Scientist: How does a nanobody hold a surface rich in long, flexible, charged side chains, which give up both water and freedom of movement when they are buried? That is the problem posed by this site on a transcriptional regulator from the Pseudomonas syringae group.

The target sequence is MPTKERPVDTVVRLAGGQAKLARLCSTSQPRIWQCINRNQRVPADLVIPFERAVEGKVTRHELRPDLYPVEENPAVCVPA

The starting nanobody is EVQLQASGGGLVQPGGSLRLSCAASGIISSIYAMSWYRQAPGKQREVVATILPNGGANYQDSVEGRFTISRDMAKNTVYLQMNSLKPEDTAVYFCNALMYVGDFYQYWGQGTQVTVSS

Predicted structure:
Amino acid sequence: MPTKERPVDTVVRLAGGQAKLARLCSTSQPRIWQCINRNQRVPADLVIPFERAVEGKVTRHELRPDLYPVEENPAVCVPA
Amino acid sequence: EVQLQASGGGLVQPGGSLRLSCAASGIISSIYAMSWYRQAPGKQREVVATILPNGGANYQDSVEGRFTISRDMAKNTVYLQMNSLKPEDTAVYFCNALMYVGDFYQYWGQGTQVTVSS
Repeated sequence: MPTKERPVDTVVRLAGGQAKLARLCSTSQPRIWQCINRNQRVPADLVIPFERAVEGKVTRHELRPDLYPVEENPAVCVPA
Repeated sequence: EVQLQASGGGLVQPGGSLRLSCAASGIISSIYAMSWYRQAPGKQREVVATILPNGGANYQDSVEGRFTISRDMAKNTVYLQMNSLKPEDTAVYFCNALMYVGDFYQYWGQGTQVTVSS
């Protein structure tokens, strides 16, 4: 049976593990560990660094859709 | 469906070598990456190595320089050459296929035991 992979787990896999991800994001491995195991949600300041660490293969919209919703209706924001 | 058959584990002395194999079969056209994970007793399963379609590879720090992930495209088989084995490499090793079909999905193979002991 296939299992959907959490976006954060894909980031860790593609980055080469928690320690490498921490270095790429200028943060600590314990902080990465907390994202994966305790919080289950990427802190706001790590979203863009995670996306960048994997060259956009996992996007900010996938990591935190509440902070980075996909723009659905650009016509609603008609310029004056 | 994808099926993954892992093999090649065993008992080896420190400093020794093993080569793990993971044969993929079924509907494999959507495989985005192949990875090896390992899980030691009482520890979380962790990524060890990943190979991408272009042949690029990434490794966790503790194995870089000692382990090599590679692929035989004709046999749809991924290998993990493990050299300079240490007792801390003792774990069950799992092959994993990452699929991209609108989202990322994964398939796991059966584990193969690697034991590094005097």

Numbering runs sequentially along each chain, without an antibody scheme. Where does the binder sit?

Colleague: All the structures and binding effects here are predictions, and none of these binders has been made or tested. The binder's CDR3 runs along the target's N-terminal stretch, M1 to E5, with backbone hydrogen bonds from F104 and Q106. The target's helical R13 hydrogen-bonds to the binder's S35, Y37, N96 and Q106, and rests against V47, T50 and L98. The binder's E64 and D61 form salt bridges with the target's K20 and R23.

Scientist: We compare each variant with the incumbent, the best design so far. What about T to W at position 50 in CDR2, with F to L at position 104 in CDR3?

Colleague: Predicted binding is much weaker, and the variant cannot be placed reliably on the target. In the incumbent, T50 lies against the target's R13 and F104 against its T10. Tryptophan may crowd the arginine, or leucine may cover too little surface, but the pair doesn't tell us which.

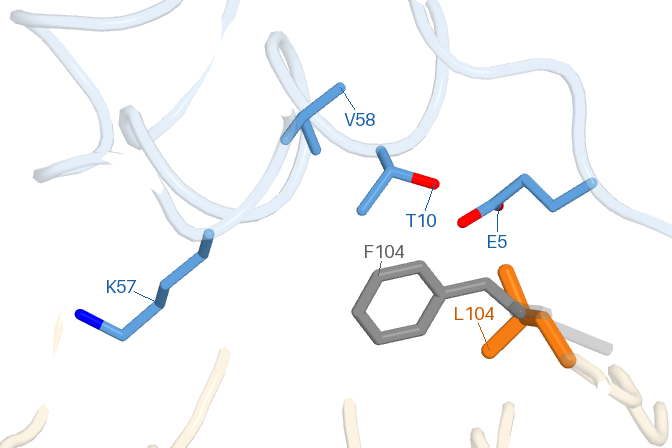
F to L at position 104, overlaid on the incumbent's pose near E5, T10, K57 and V58, with the old side chain gray, the new one orange and target residues blue. Throughout, dashed lines are the polar contacts of just the one model drawn; the text goes by what most predictions agree on, which may be fewer bonds.

Scientist: And N to M at position 96 with F to W at position 104, both in CDR3?

Colleague: Predicted binding is about the same, so the incumbent stays. W104 keeps the backbone bond to the target's E5 and the contact with T10, adding L14 and a hydrogen bond to the K57 backbone. M96 loses the asparagine's bond to the target's R13, and the binder's Y37 and V47 no longer press against that arginine. Gains and losses may cancel.

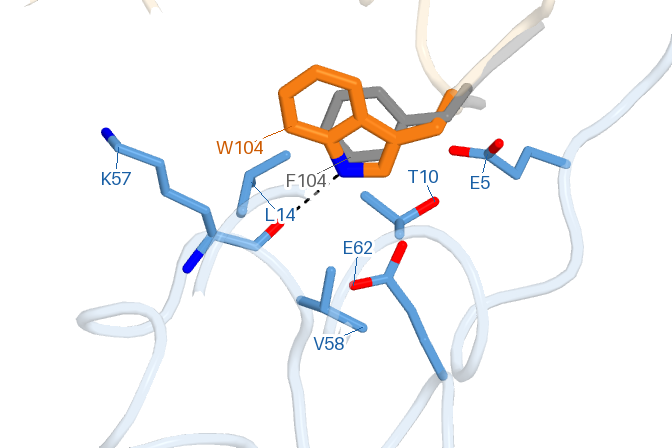
F to W at position 104, with the target's E5, T10, L14, K57, V58 and E62.

Scientist: Suppose we change charges in CDR3, with L to E at position 98 and D to R at position 103?

Colleague: That is a far poorer predicted binder, with no trustworthy placement. L98 offers the target's R13 a nonpolar surface, which glutamate would make charged. D103 sits near the target's like-charged E62, but it also forms a salt bridge with K4, which arginine would probably repel. Either swap could be responsible.

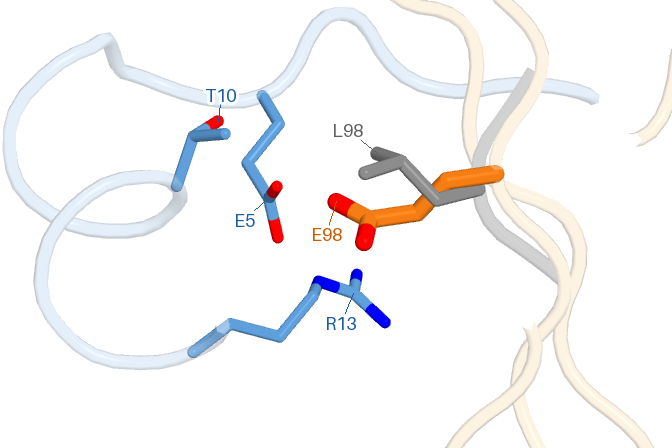
L to E at position 98, overlaid on the incumbent's pose near the target's E5, T10 and R13.

Scientist: What comes of T to D at position 50 and Y to F at position 107, in CDR3?

Colleague: The pair is predicted to destabilize the complex greatly. D50 still lies against the target's R13 but forms no salt bridge, so it may be shedding water for little return. F107 keeps the target's P2 and lets go of M1.

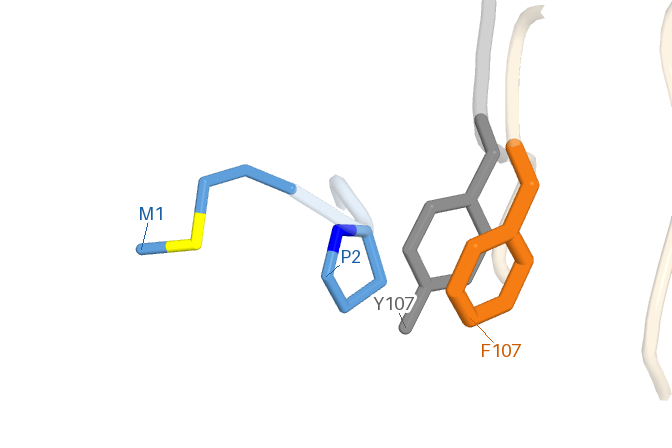
Y to F at position 107, beside the target's M1 and P2.

Scientist: How does S to M at position 35, in CDR1, fare alone?

Colleague: Predicted binding is far weaker, and the binding geometry becomes uncertain. The small serine hydrogen-bonds to the target's R13. Methionine removes that hydroxyl and adds length, probably where the arginine needs room.

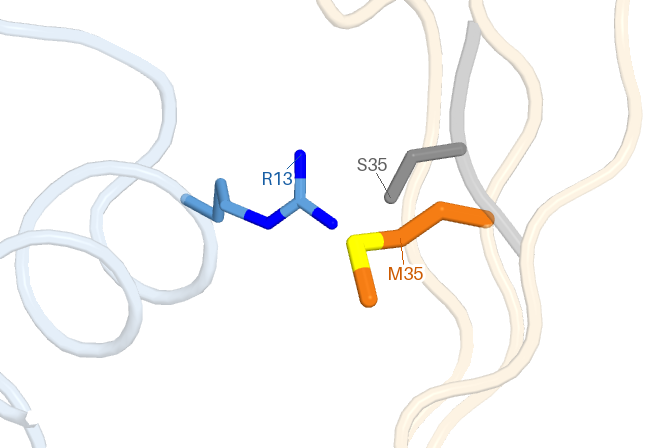
S to M at position 35, beside the target's R13.

Scientist: What about S to Q at position 35, together with N to W at position 96?

Colleague: This variant is a much poorer predicted binder and has no dependable pose. Both original residues hydrogen-bond to the target's R13. Glutamine could do so in principle, but both replacements are larger, and I suspect they overfill the space.

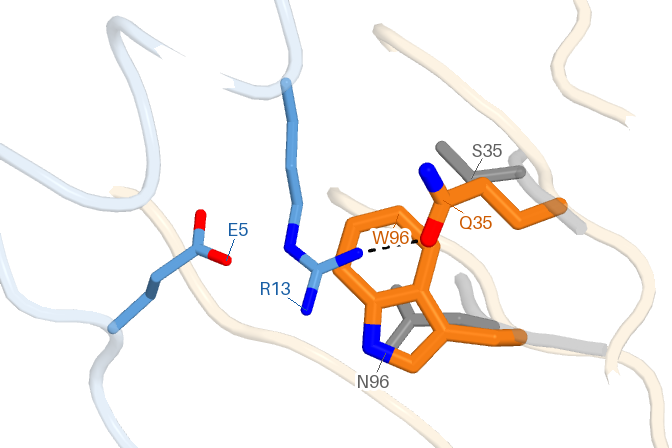
S to Q at position 35 and N to W at position 96, near the target's E5 and R13.

Scientist: And S to I at position 35 by itself?

Colleague: Again predicted binding is much weaker, with no clear docking arrangement. Isoleucine is branched and cannot replace serine's hydrogen bond to the target's R13. Together with methionine, it suggests that this position needs small size, a hydroxyl, or both.

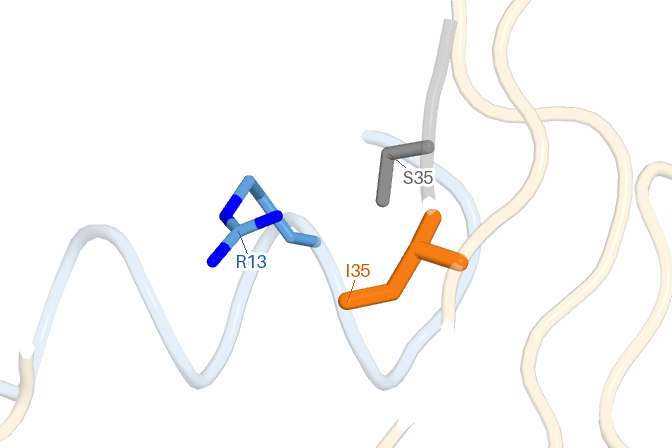
S to I at position 35, beside the target's R13.

Scientist: What does A to L at position 57 do in CDR2?

Colleague: It is predicted to stabilize the complex, and this variant becomes the incumbent. Neither side chain makes a lasting contact with the target. Elsewhere, the binder's L52 meets the target's L14, P53 meets K57, and Y100 hydrogen-bonds to E62, while Y32 leaves L14. Leucine may help indirectly, by shifting how the loops sit.

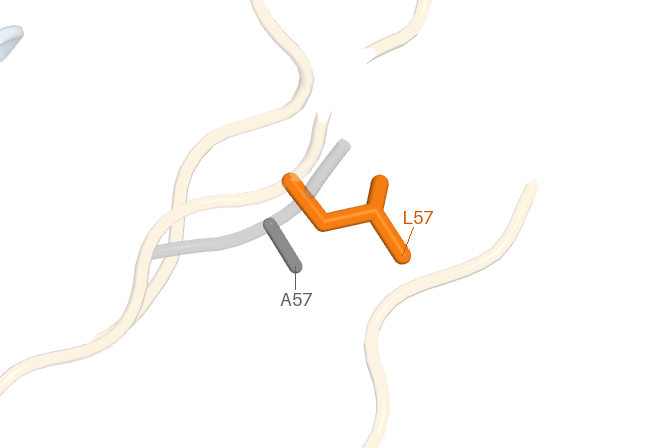
A to L at position 57, with no target residue near enough to be drawn.

Scientist: On that background, what about P to R at position 53 and N to V at position 58, both in CDR2?

Colleague: Predicted binding is stronger, so both swaps carry forward. R53 gives up the proline's contact with the target's K57. V58 only grazes the target's R13 to G16, where asparagine hydrogen-bonded to K20 and the backbone of L14 and A15. The binder's L52 and Y100 also lose their recent gains. The contacts don't explain this improvement, and neither swap can be credited alone.

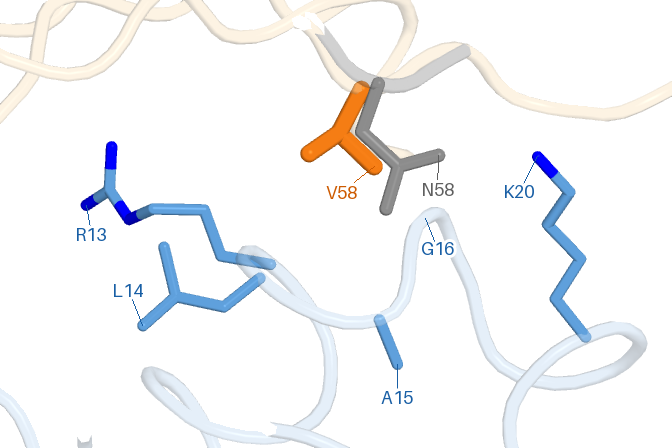
N to V at position 58, with the target's R13, L14, A15, G16 and K20.

Scientist: What happens with L to V at position 98?

Colleague: It makes a far poorer predicted binder. In the current incumbent, leucine lies against both E5 and R13 of the target, whereas valine reaches only R13. One carbon fewer probably leaves a gap between the target's N-terminal stretch and its helix, so nonpolar character alone seems insufficient.

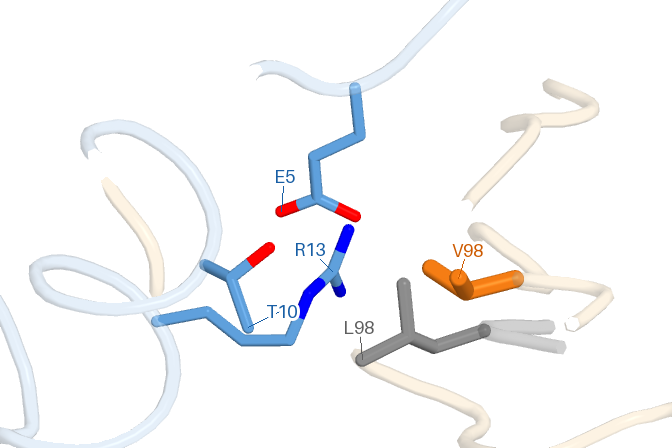
L to V at position 98, with the target's E5, T10 and R13.

Scientist: And Y to P at position 107?

Colleague: A large destabilization is predicted, and the binder's position is left unresolved. Tyrosine covers the target's M1 and P2. Proline removes that broad ring and restricts the backbone, which might also disturb the neighboring Q106 and its backbone bond to the target's T3.

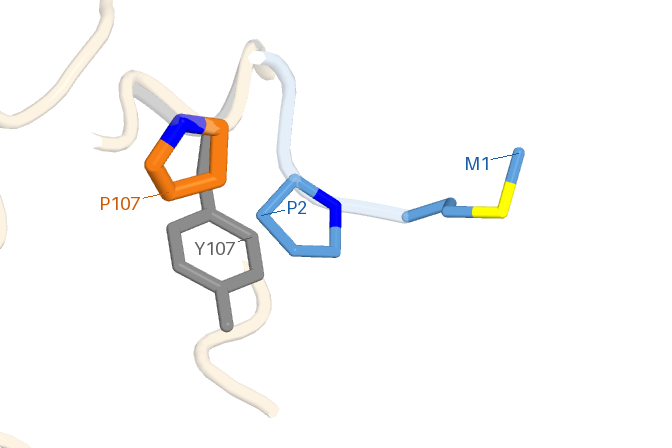
Y to P at position 107, overlaid on the incumbent's pose near the target's M1 and P2.

Scientist: What about Y to F at position 107, this time alone?

Colleague: Predicted binding is essentially unchanged, and the incumbent keeps its tyrosine. Phenylalanine retains the target's P2 while losing M1, so the hydroxyl looks dispensable. That points toward aspartate at position 50 as the trouble in the earlier pair, although the background has since changed.

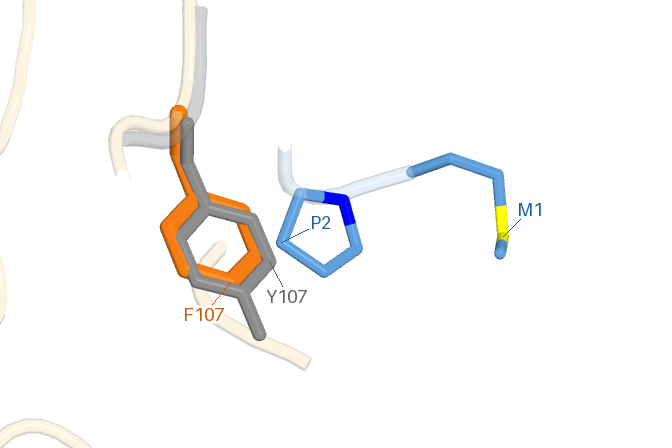
Y to F at position 107 as a single swap, beside the target's M1 and P2.

Scientist: How about Y to T at position 100 with Y to E at position 105, both in CDR3?

Colleague: Predicted binding is much weaker, with no credible pose. Y100 has no persistent target contact in the incumbent, while Y105 rests against the target's K4. Glutamate might pair with lysine, but it gives up the ring and brings negative charge near the target's E5. Either swap could also alter the loop's shape.

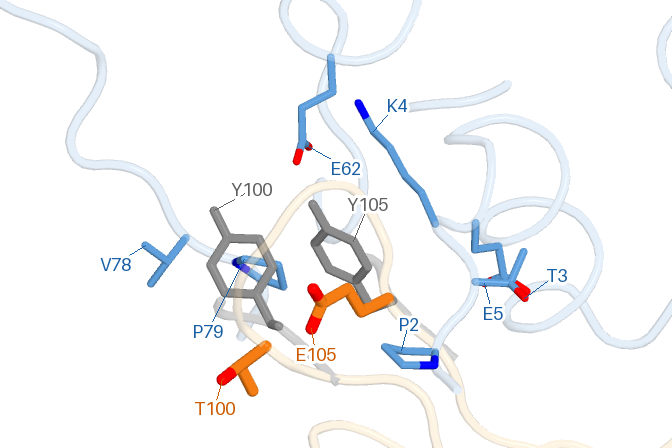
Y to E at position 105 and Y to T at position 100, overlaid on the incumbent's pose near the target's P2 to E5, E62, V78 and P79.

Scientist: And S to K at position 35 with Y to V at position 100?

Colleague: Those swaps are predicted to destabilize the complex severely, leaving its arrangement in doubt. Lysine would put a long, positive side chain where serine bonds to the target's R13. That fits the other results at position 35, though valine may contribute too.

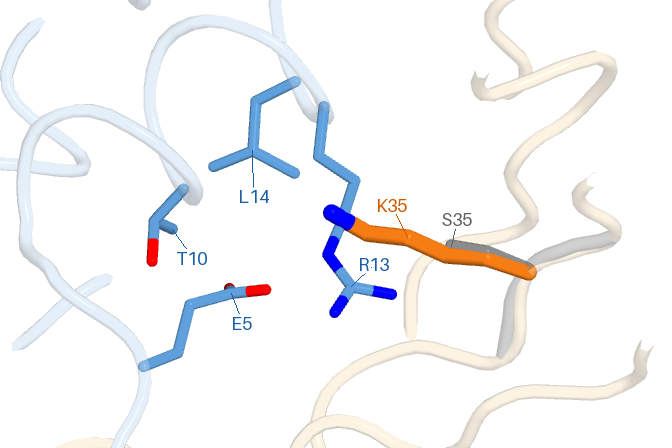
S to K at position 35, overlaid on the incumbent's pose near the target's E5, T10, R13 and L14.

Scientist: What about Y to K at position 100 with F to W at position 104?

Colleague: This is a better predicted binder, and it takes over as the incumbent. K100 forms a salt bridge with the target's E62, which the tyrosine was not engaging. W104 keeps the E5 backbone bond and the T10 contact, adds side-chain contact with the target's E5 and V58, and hydrogen-bonds to E62. The binder's L98 slips away from E5. A positive charge and an indole donor both suit a glutamate, but their contributions aren't separated.

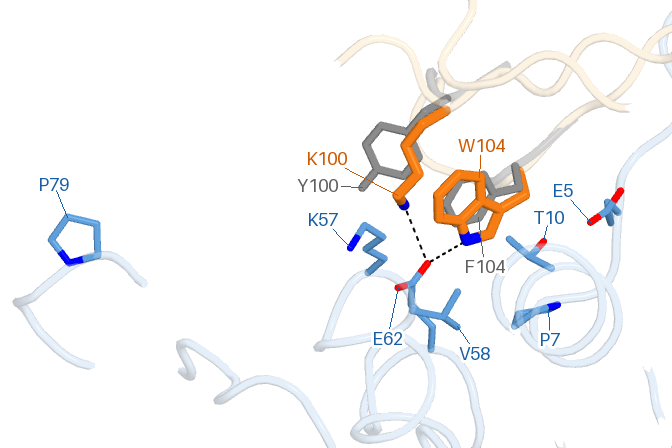
F to W at position 104 and Y to K at position 100, with the target's E5, P7, T10, K57, V58, E62 and P79.

Scientist: From there, what of Y to Q at position 59 in CDR2 and Q to H at position 106 in CDR3?

Colleague: Predicted binding becomes far weaker, and no reliable pose emerges. Y59 bonds to the target's K20 through its backbone, which glutamine could preserve. Q106 links two parts of the target, lying along T3 and E5 while hydrogen-bonding to R13. A rigid histidine ring may not reproduce that reach, though either swap could be at fault.

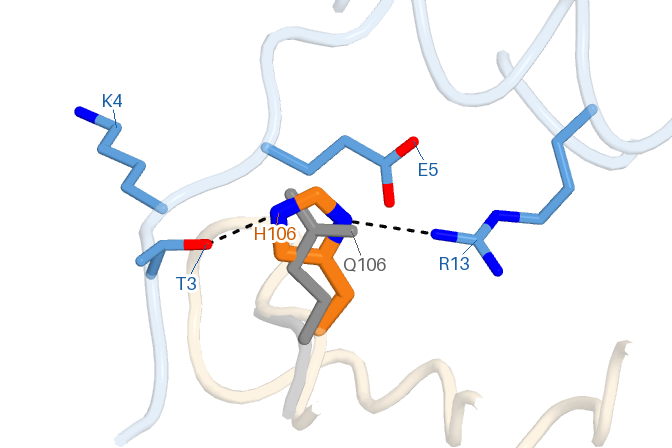
Q to H at position 106, with the target's T3, K4, E5 and R13.

Scientist: And W to H at position 104 with Y to M at position 107?

Colleague: The result is a much poorer predicted binder whose placement is uncertain. Histidine offers less surface than tryptophan to the target's E5, T10 and V58, and methionine removes the ring over M1 and P2. Both ends of this CDR3 segment may lose their support.

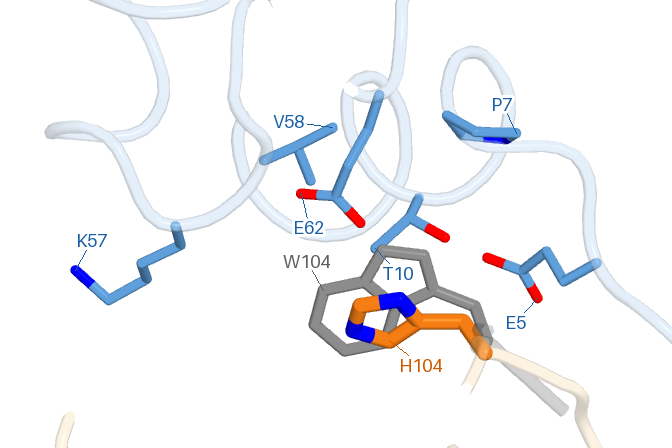
W to H at position 104, overlaid on the incumbent's pose near the target's E5, P7, T10, K57, V58 and E62.

Scientist: What about L to V at position 52, in CDR2, with Y to F at position 105?

Colleague: There is little change in predicted binding, so neither is adopted. Leucine only brushes the target's L14 and K57, and valine still brushes L14. F105 keeps the target's K4 but loses P2, which tyrosine reaches in this incumbent. The retained ring may supply most of what that position needs.

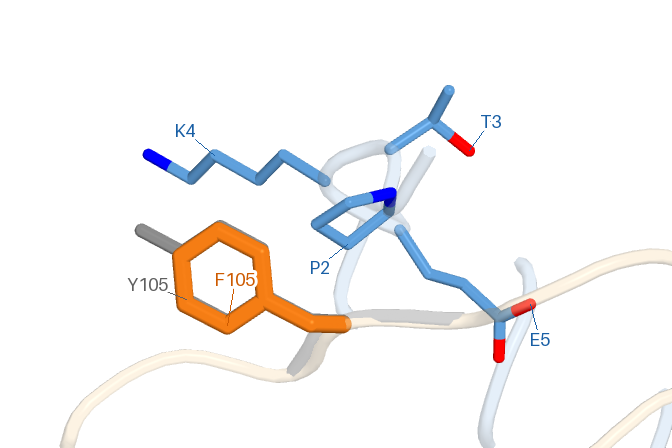
Y to F at position 105, with the target's P2, T3, K4 and E5.

Scientist: And W to T at position 104 with Y to P at position 107?

Colleague: They are predicted to destabilize the complex substantially. T104 merely skims the target's T3 to E5, without the backbone bond or the contacts with T10, V58 and E62. P107 leaves M1 and P2, and the binder's K100 loses its salt bridge. Proline was damaging alone, so threonine's share is unclear.

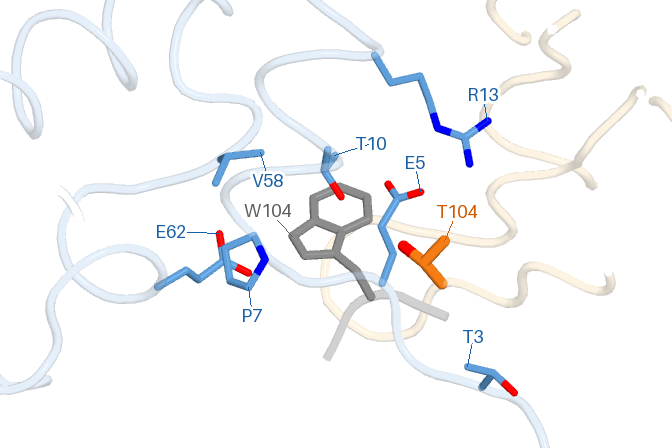
W to T at position 104, with the target's T3, E5, P7, T10, R13, V58 and E62.

Scientist: Which design is best overall?

Colleague: The incumbent carrying A to L at position 57, P to R at position 53, N to V at position 58, Y to K at position 100 and F to W at position 104. Its predicted binding is far stronger than the starting nanobody's, and its interface is modelled with confidence.

Its sequence is EVQLQASGGGLVQPGGSLRLSCAASGIISSIYAMSWYRQAPGKQREVVATILRNGGLVYQDSVEGRFTISRDMAKNTVYLQMNSLKPEDTAVYFCNALMKVGDWYQYWGQGTQVTVSS

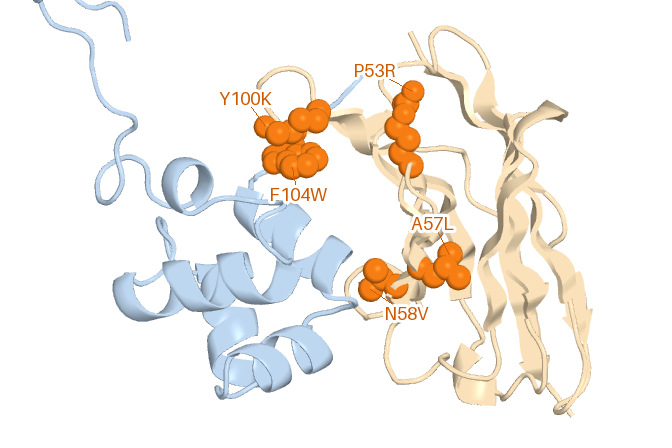
The whole final complex, with the target pale blue, the binder pale orange and side chains that differ from the start as orange spheres.

Scientist: So what does this target want from a binder?

Colleague: The predictions favor a close-fitting polar pocket for the target's R13, built from the binder's small S35 with Y37, N96 and Q106, and lined by V47 and a full-length leucine at 98. Along the target's N-terminal stretch, they favor CDR3 backbone pairing and aromatic rings at 104, 105 and 107, with the tyrosine hydroxyls apparently optional. The best design meets the target's E62 with K100 and W104 together, and keeps acidic D103, E64 and D61 opposite the target's K4, K20 and R23. Leucine at 57 and the pairing of R53 with V58 are also favored, for reasons the direct contacts leave open.

The predictions argue against enlarging position 35, shortening 98 or putting proline at 107. Less certainly, because those swaps came in pairs, they discourage small residues at 104 and acids at 50 or 98, even with an arginine close by.